Researcher: A phenylalanine on a strand, flanked by a methionine and a leucine, marks this site on a CysB-like transcriptional regulator from Blautia. The binder is an 88-residue minibinder.

Target: MISLKKDEYKAVLPVDHPLAEKKLLDYEDLNDQSFLLLEHGGKTEVSELLEKNHAHPNIRFTTWEDYAIMSMVERGLGVGVLPDMILRRIPYQIAIRSFRNPYFREIGLVMKDRTKLTPATRKFIEYLTINERLERL

Starting design: GMSPFDELLAKLDAMVADGKLPPDAAEFARRFLPGRDARLLDTDENAIYFAVDGEAVRVAYVPEEPKTPNVAVYHGPRLDAFMNKRQN

A model of the two together, with the target as the first chain:
């Protein structure tokens, strides 16, 4: 995989949830909370986030659809964790909070053999890399 | 009297008491369905299905293992496929 960008995981909460009063969350804030787990047929990046940060939520529902998480959070079924990129320009009334110690996923291209890149593909990758740096400015 | 939504919740509570429905699936209904056009579509040994505002929602669980229920929403082509299966 060629890594092009990192995407931060955010907490998603009902707008009236007590944790929404905090500016930043610690992973311990998730302990014993009713939690909605985004997964797709096995261990997921969110499961890894929980394990590595020693968070122990009460996982009450799973789904493989990010909008289902948002809809369930909006209805007060629990809290969740989603990547920031999918939380932009959403129609759901939910609170979005950063963790004090951020956790990231990598966004990139999956390629079998980098030594066989065509000139067009090489230029495309170069273009994405330059744009990612400009977005940081 | 009892509203159609209250009758639905009473039915779900009875299913929980009989061990036919996990408590979290009934709680899903109590939180997700109010104020919407909702009704029970179907049940099978692994799932309960609701119609909600012209979509179908599946709350699935594993009978052999006490596992966290999985939620899926069907609309568009996925809803059509779901509805065709249930008509047979």
């Amino acid at each position: 995989m060629i890594s092009l960008k990192k995407d931060e995981y955010k907490a998603v909460l009902p707008v009236d949830h007590p944790l929404a009063e905090k500016k930043l969350l610690d992973y311990e804030d998730l302990n014993d909370q009713s939690f909605l787990l985004l997964e797709h047929g096995g261990k997921t990046e969110v499961s890894e986030l929980l394990e590595k940060n020693h968070a122990h939520p009460n996982i009450r529902f799973t789904t493989w659809e990010d909008y289902a998480i948002m809809s369930m959070v909006e209805r007060g079924l629990g809290v969740g964790v989603l990547p920031d990129m999918i939380l932009r320009r959403i129609p759901y009334q939910i609170a979005i909070r950063s963790f004090r110690n951020p956790y990231f996923r990598e966004i990139g291209l999956v390629m079998k053999d980098r030594t066989k890149l065509t000139p067009a593909t090489r230029k495309f990758i170069e273009y994405l890399t330059i744009n990612e740096r400009l977005e940081r400015l | 009297g009892m509203s159609p939504f209250d009758e639905l919740l009473a039915k779900l509570d009875a299913m929980v008491a009989d061990g036919k429905l996990p408590p979290d699936a009934a709680e899903f209904a109590r939180r997700f369905l109010p104020g919407r056009d909702a009704r029970l579509l179907d049940t099978d040994e692994n799932a309960i299905y609701f119609a909600v505002d012209g979509e179908a929602v599946r709350v699935a669980y594993v009978p052999e293992e006490p596992k966290t229920p999985n939620v899926a929403v069907y609309h568009g082509p996925r809803l059509d496929a779901f509805m065709n299966k249930r008509q047979n």

How do they meet?

Modeller: Every structure and outcome here is computed, and none is measured in an assay. The binder's second helix covers target F61, M72 and L77, while its fourth strand and the preceding loop pair with the target backbone at T62. The starting design serves as the current lead.

Researcher: The first variant combines F28R and V71E. Both original binder residues touch target F61 and M72, and F28 also reaches L77. What is predicted for complex formation?

Modeller: It is strongly disfavoured, with no reliable bound arrangement. Burying charges in a hydrophobic patch is probably costly, though the edits cannot be separated.

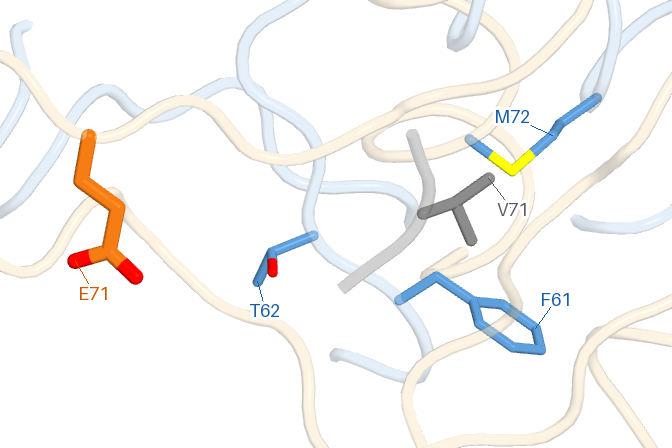
V71E overlaid on the earlier pose, with the old side chain gray, the new one orange and target F61, T62 and M72 blue. Only one of the repeated predictions is pictured each time, with dashes for its possible hydrogen bonds; the description keeps to bonds found in a majority of the models.

Researcher: Binder F28 and the loop residue P69 both rest against target F61. Would ordering F28Y with P69V give me a better binder?

Modeller: No, a far worse one is predicted, and its placement is uncertain. The added hydroxyl may suit the patch poorly, or the loop may miss proline's rigidity.

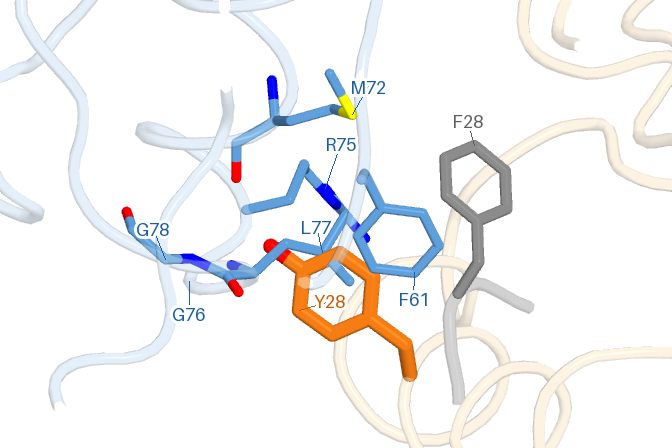
F28Y overlaid on the earlier pose, near target F61, M72 and L77.

Researcher: N70, on the binder's fourth strand, hydrogen bonds to the backbone and side chain of target T62. After N70L, is binding more or less avid?

Modeller: Much less avid in the prediction, with no settled pose. Leucine is similar in size, so the loss of the amide's hydrogen bonds is the likely cause.

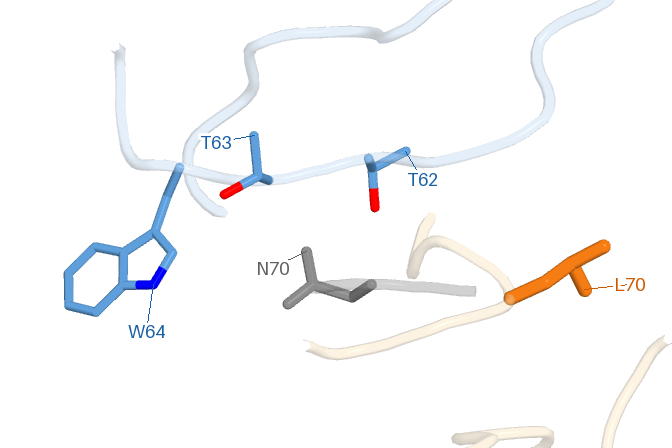
N70L overlaid on the earlier pose, beside target T62, T63 and W64.

Researcher: Binder R31 touches target L77 and makes a backbone hydrogen bond to target R75, against which binder R36 lies. Could you assess R31Q with R36P?

Modeller: A far worse binder is predicted, without dependable contacts. Proline could distort the loop, but glutamine may also contribute.

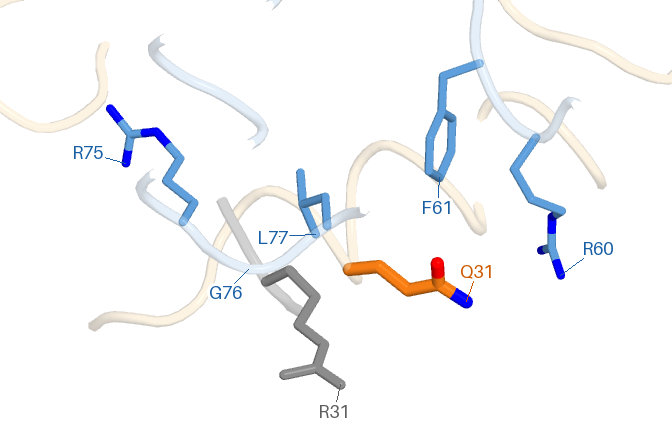
R31Q with target R60, F61, R75, G76 and L77.

Researcher: Binder F32 nestles among target S71, M72, R75 and L77, while N70 bonds to target T62. Predict how F32L with N70Y affects complex formation.

Modeller: It is predicted to be strongly disfavoured, and no clear pose emerges. Leucine may underfill the space, and tyrosine may crowd the paired strands.

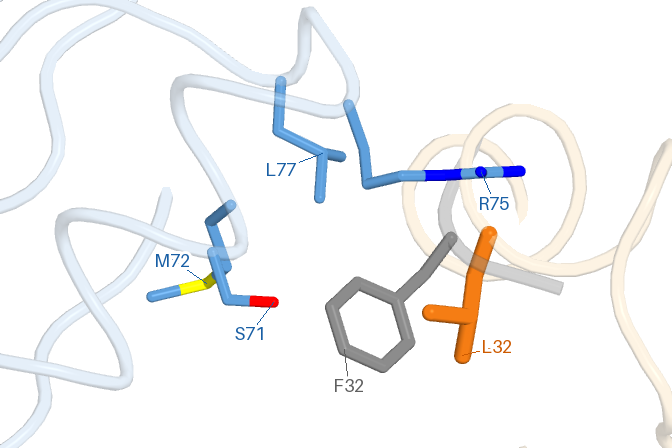
F32L overlaid on the earlier pose, among target S71, M72, R75 and L77.

Researcher: Binder R36 lies against target R75, placing two positive charges close together. Would R36Y alone give me a better binder?

Modeller: No, the prediction is far worse, with no trustworthy placement. Arginine apparently offers something that outweighs the repulsion, though the contacts don't reveal what.

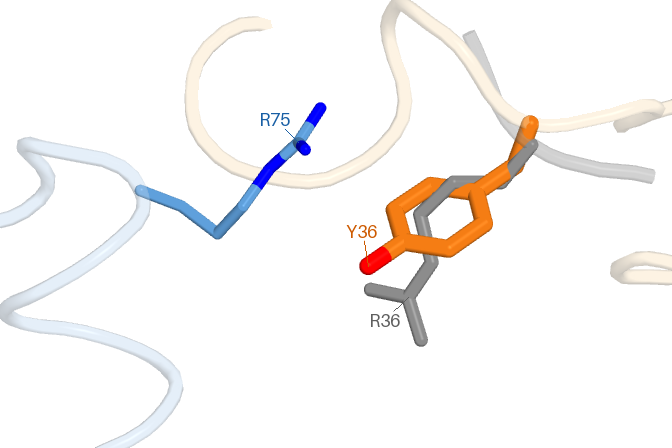
R36Y overlaid on the earlier pose, next to target R75.

Researcher: R78, in the binder's third helix, forms a salt bridge with target E65. Does the R78P variant bind more or less avidly?

Modeller: Apparently neither; predicted binding is about the same. Proline makes no lasting target contact, suggesting that the bridge is dispensable here. The current lead keeps R78.

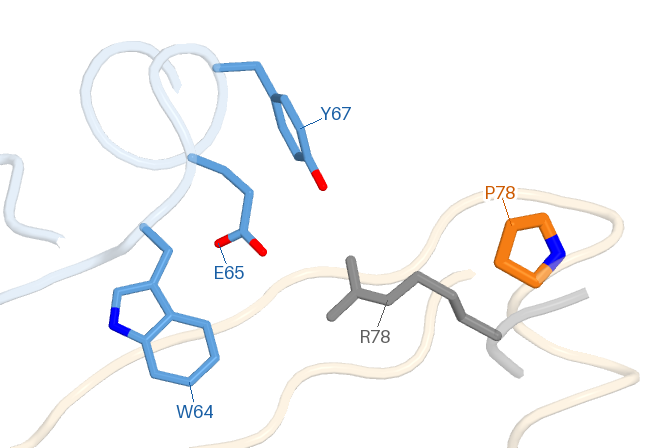
R78P with target W64, E65 and Y67.

Researcher: The ring of binder F28 sits against target F61, M72 and L77. Does F28L make a better or a worse binder?

Modeller: A far worse one, as modelled, and it cannot be placed with confidence. Leucine is still hydrophobic, so the ring's size and flat shape probably matter.

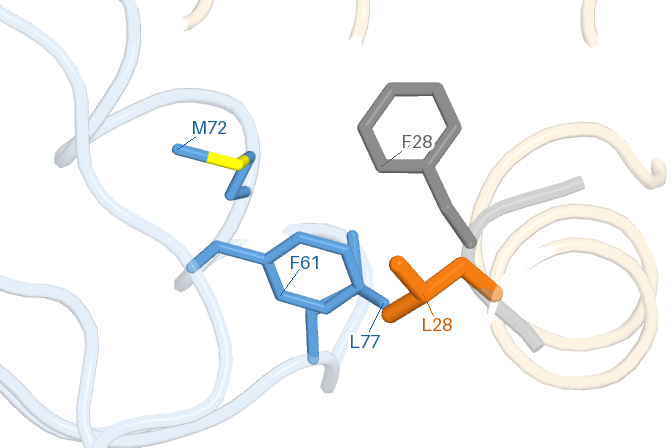
F28L overlaid on the earlier pose, facing target F61, M72 and L77.

Researcher: E27, in the binder's second helix, only grazes target R60 and L77. What does E27S do to complex formation?

Modeller: It is predicted to be disfavoured, and the pose becomes uncertain. Such faint contacts don't explain that, although serine may weaken the helix.

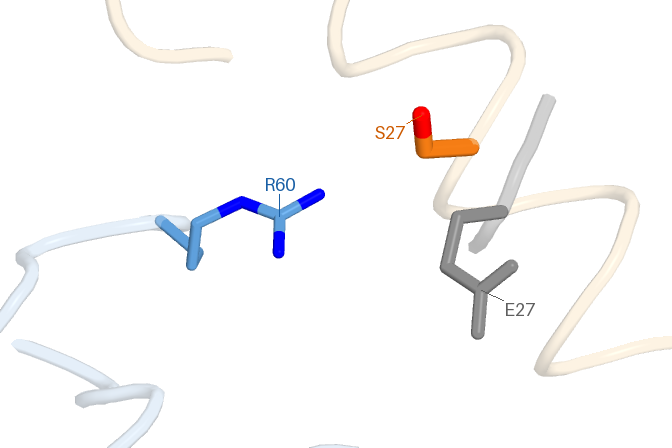
E27S with target R60.

Researcher: Would ordering F28D, which replaces the binder's ring against target F61, M72 and L77, improve on the current lead?

Modeller: No, expect a far worse binder, with no credible pose. Aspartate probably leaves a cavity while bringing charge into nonpolar surroundings.

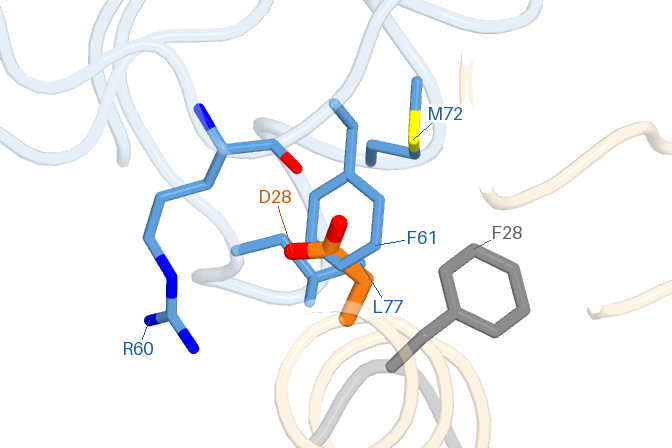
F28D overlaid on the earlier pose, near target R60, F61, M72 and L77.

Researcher: Binder P69 touches target F61 and pairs backbone to backbone with T62. After P69E, is binding more or less avid?

Modeller: Far less avid, the prediction suggests, leaving the interface unresolved. Proline probably shapes the loop for strand pairing, which a flexible, charged glutamate would do poorly.

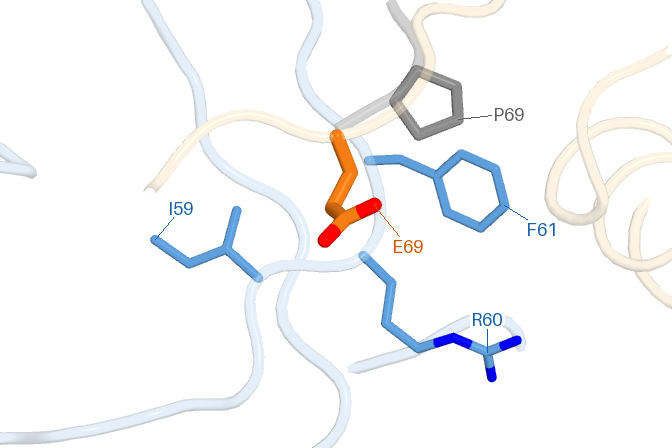
P69E overlaid on the earlier pose, beside target I59, R60 and F61.

Researcher: Binder R36 meets target R75, while binder T68 lies along target I59 to T62 and bonds to the I59 backbone. Could you assess R36E with T68S?

Modeller: A far worse binder is predicted, with no stable placement. Losing arginine could suffice, given R36Y, but threonine's methyl group may matter too.

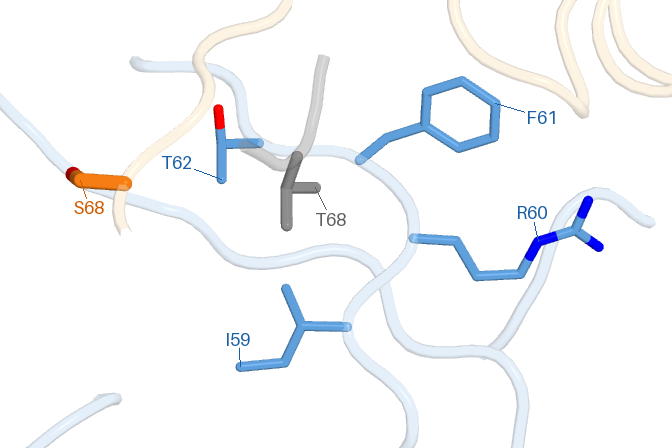
T68S overlaid on the earlier pose, along target I59, R60, F61 and T62.

Researcher: L33, in the binder's second helix, just brushes target R75. Predict the effect of L33V on complex formation.

Modeller: It is predicted to be favoured, so this variant becomes the current lead. Valine still hardly reaches R75, but binder E27 gains a salt bridge with target R60. Binder R31 now bonds to the backbone of target G76, while nearing the like charge of R60. The smaller side chain may let the helix settle differently.

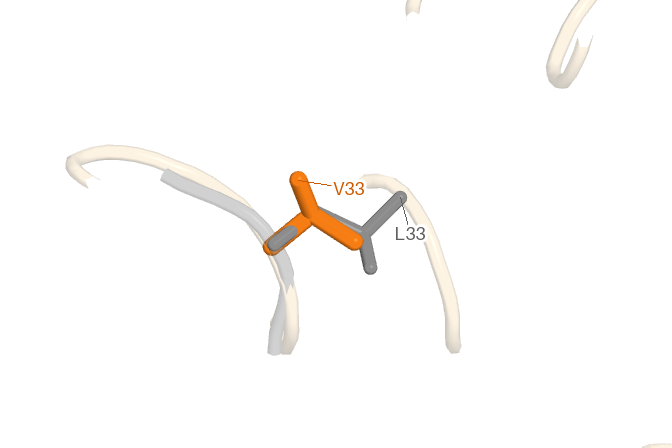
L33V, with no target residue close enough to be drawn.

Researcher: The binder's own E65, in a loop, sits near the similarly charged target E39. Would E65N give me a better binder?

Modeller: No, an equivalent one is predicted. Asparagine hydrogen bonds to E39, but perhaps gains little in competition with water. The edit is not carried forward.

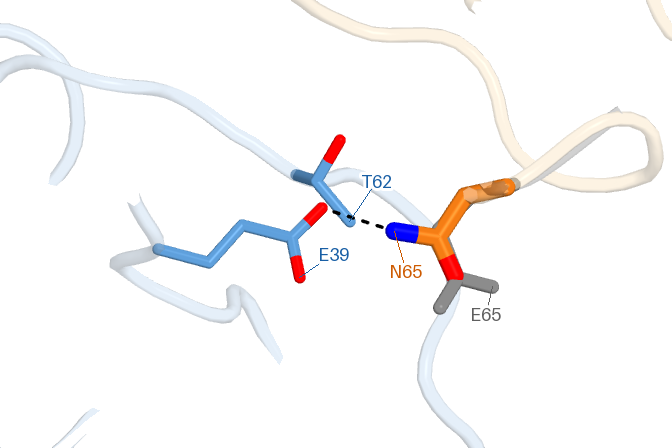
E65N with target E39 and T62.

Researcher: Binder R31 now contacts target G76 and L77, and N70 still bonds to target T62. After R31S with N70F, is binding more or less avid?

Modeller: Much less avid, as computed, and without a convincing pose. Every variant replacing N70 fares badly, which points to its amide, though serine may share the blame.

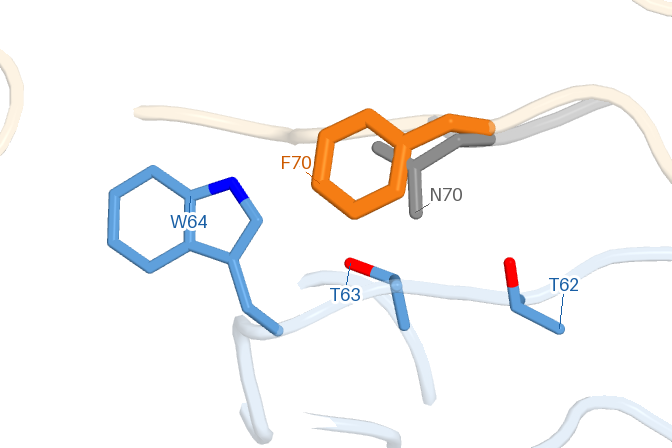
N70F with target T62, T63 and W64.

Researcher: In the current lead, V73 on the fourth strand touches target A68. Does V73I make a better or a worse binder?

Modeller: A better one is predicted, and the edit joins L33V in the current lead. Isoleucine keeps the A68 contact and makes a backbone hydrogen bond to target Y67. Binder H75 also comes against Y67, while binder E27 loses its bridge to target R60. The extra carbon plausibly improves the fit against this target helix.

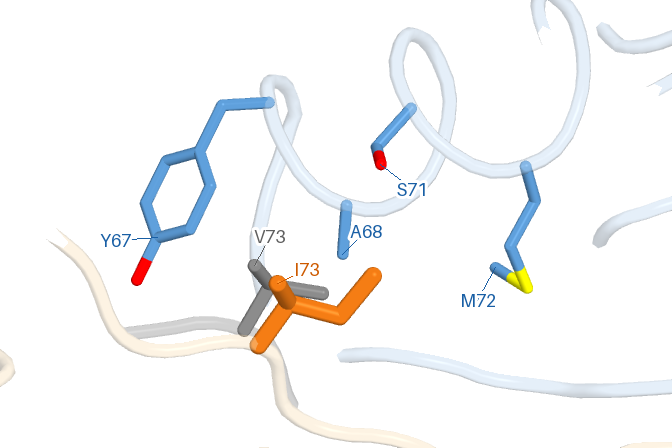
V73I with target Y67, A68, S71 and M72.

Researcher: Binder R31 contacts target G76 and L77 near R60, and R36 leans on target R75. How do R31A and R36K together affect complex formation?

Modeller: It is predicted to be strongly disfavoured. Alanine still touches L77 but loses the G76 bond, and lysine has no persistent target contact. Binder P34 loses its backbone bond to R75, and binder R78 leaves target Y67. New salt bridges, from binder E27 to target R60 and binder D53 to target R75, don't compensate. Lysine may lack the flat group that lets arginines stack, but neither edit is isolated.

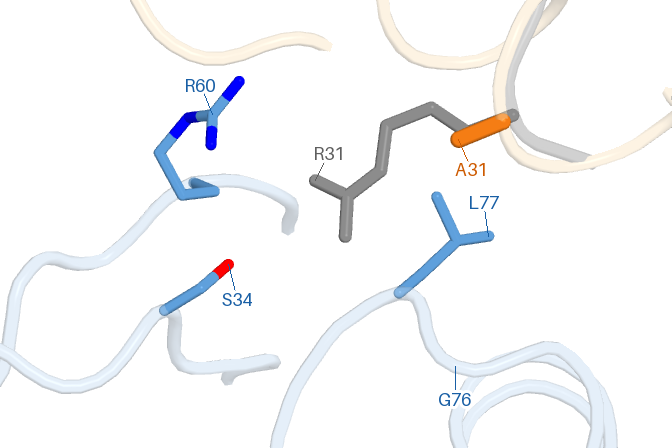
R31A with target S34, R60, G76 and L77.

Researcher: Binder F28 still covers target F61, M72 and L77. Would ordering F28I give me a better binder?

Modeller: No, a far worse one is expected, with no well-defined complex. Branched isoleucine probably cannot reproduce the ring's broad contact.

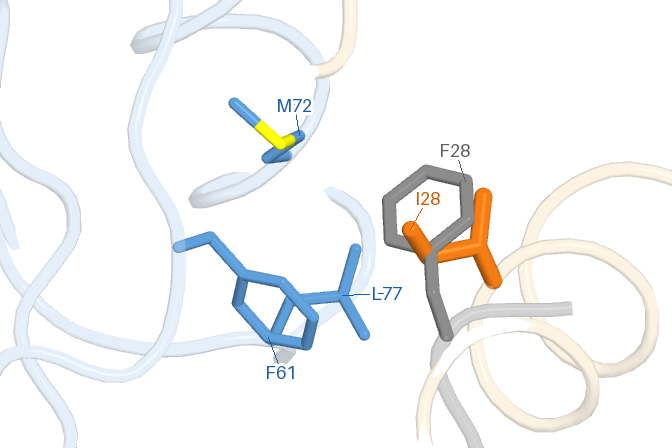
F28I with target F61, M72 and L77.

Researcher: Binder R31 retains its contacts with target G76 and L77, close to positive R60, while binder E65 now has no consistent partner. After R31I with E65R, is binding more or less avid?

Modeller: More avid, by prediction, and both edits enter the current lead. I31 keeps the L77 contact, giving up the G76 bond and the like-charge pairing. R65 lies against target E39 and forms a salt bridge with it, and binder D24 gains contact with target F61. Relieved repulsion, the new bridge or both could be responsible.

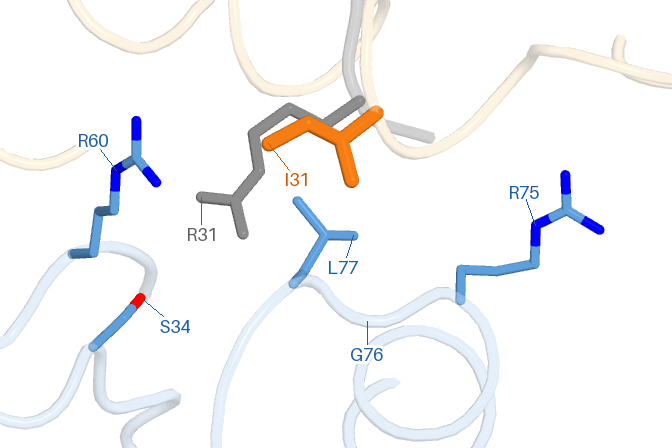
R31I with target S34, R60, R75, G76 and L77.

Researcher: Which variant ranks best overall?

Modeller: The one carrying R31I, L33V, E65R and V73I. It is predicted to bind far better than the start, with a confidently modelled interface.

Final design: GMSPFDELLAKLDAMVADGKLPPDAAEFARIFVPGRDARLLDTDENAIYFAVDGEAVRVAYVPERPKTPNVAIYHGPRLDAFMNKRQN

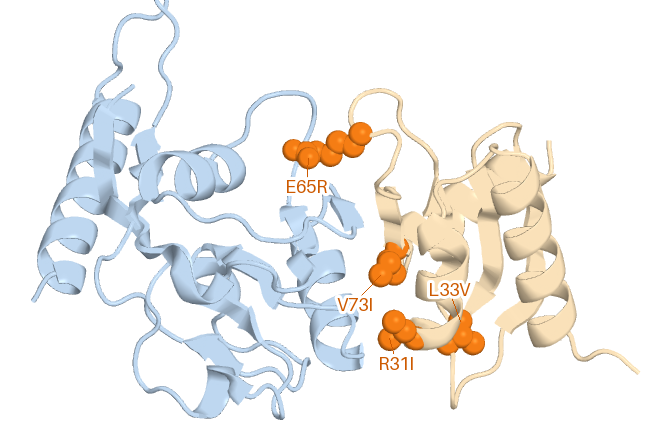
The whole final complex, with the target pale blue, the binder pale orange and side chains that differ from the start as orange spheres.

Researcher: What does this target want from a binder?

Modeller: The predictions favour hydrophobic cover for target F61, M72 and L77, above all from phenylalanine at binder position 28, where leucine, isoleucine and aspartate each fare far worse. Binder F32 and V71 complete that cover, though their edits appear only in pairs. Alongside it, the predictions favour strand pairing at target T62, with a rigid proline at binder position 69 and a hydrogen-bonding asparagine at 70.

Around this core, they favour modest hydrophobic adjustments in the binder, valine at 33 and isoleucine at 73, plus the combination of isoleucine at 31 against target L77 and arginine at 65 opposite target E39. Binder position 78 looks tolerant, on the evidence of one variant. They disfavour charge in the hydrophobic patch, nonpolar or bulky replacements for binder N70, serine at 27, and replacing binder R36, even though it sits beside another positive charge.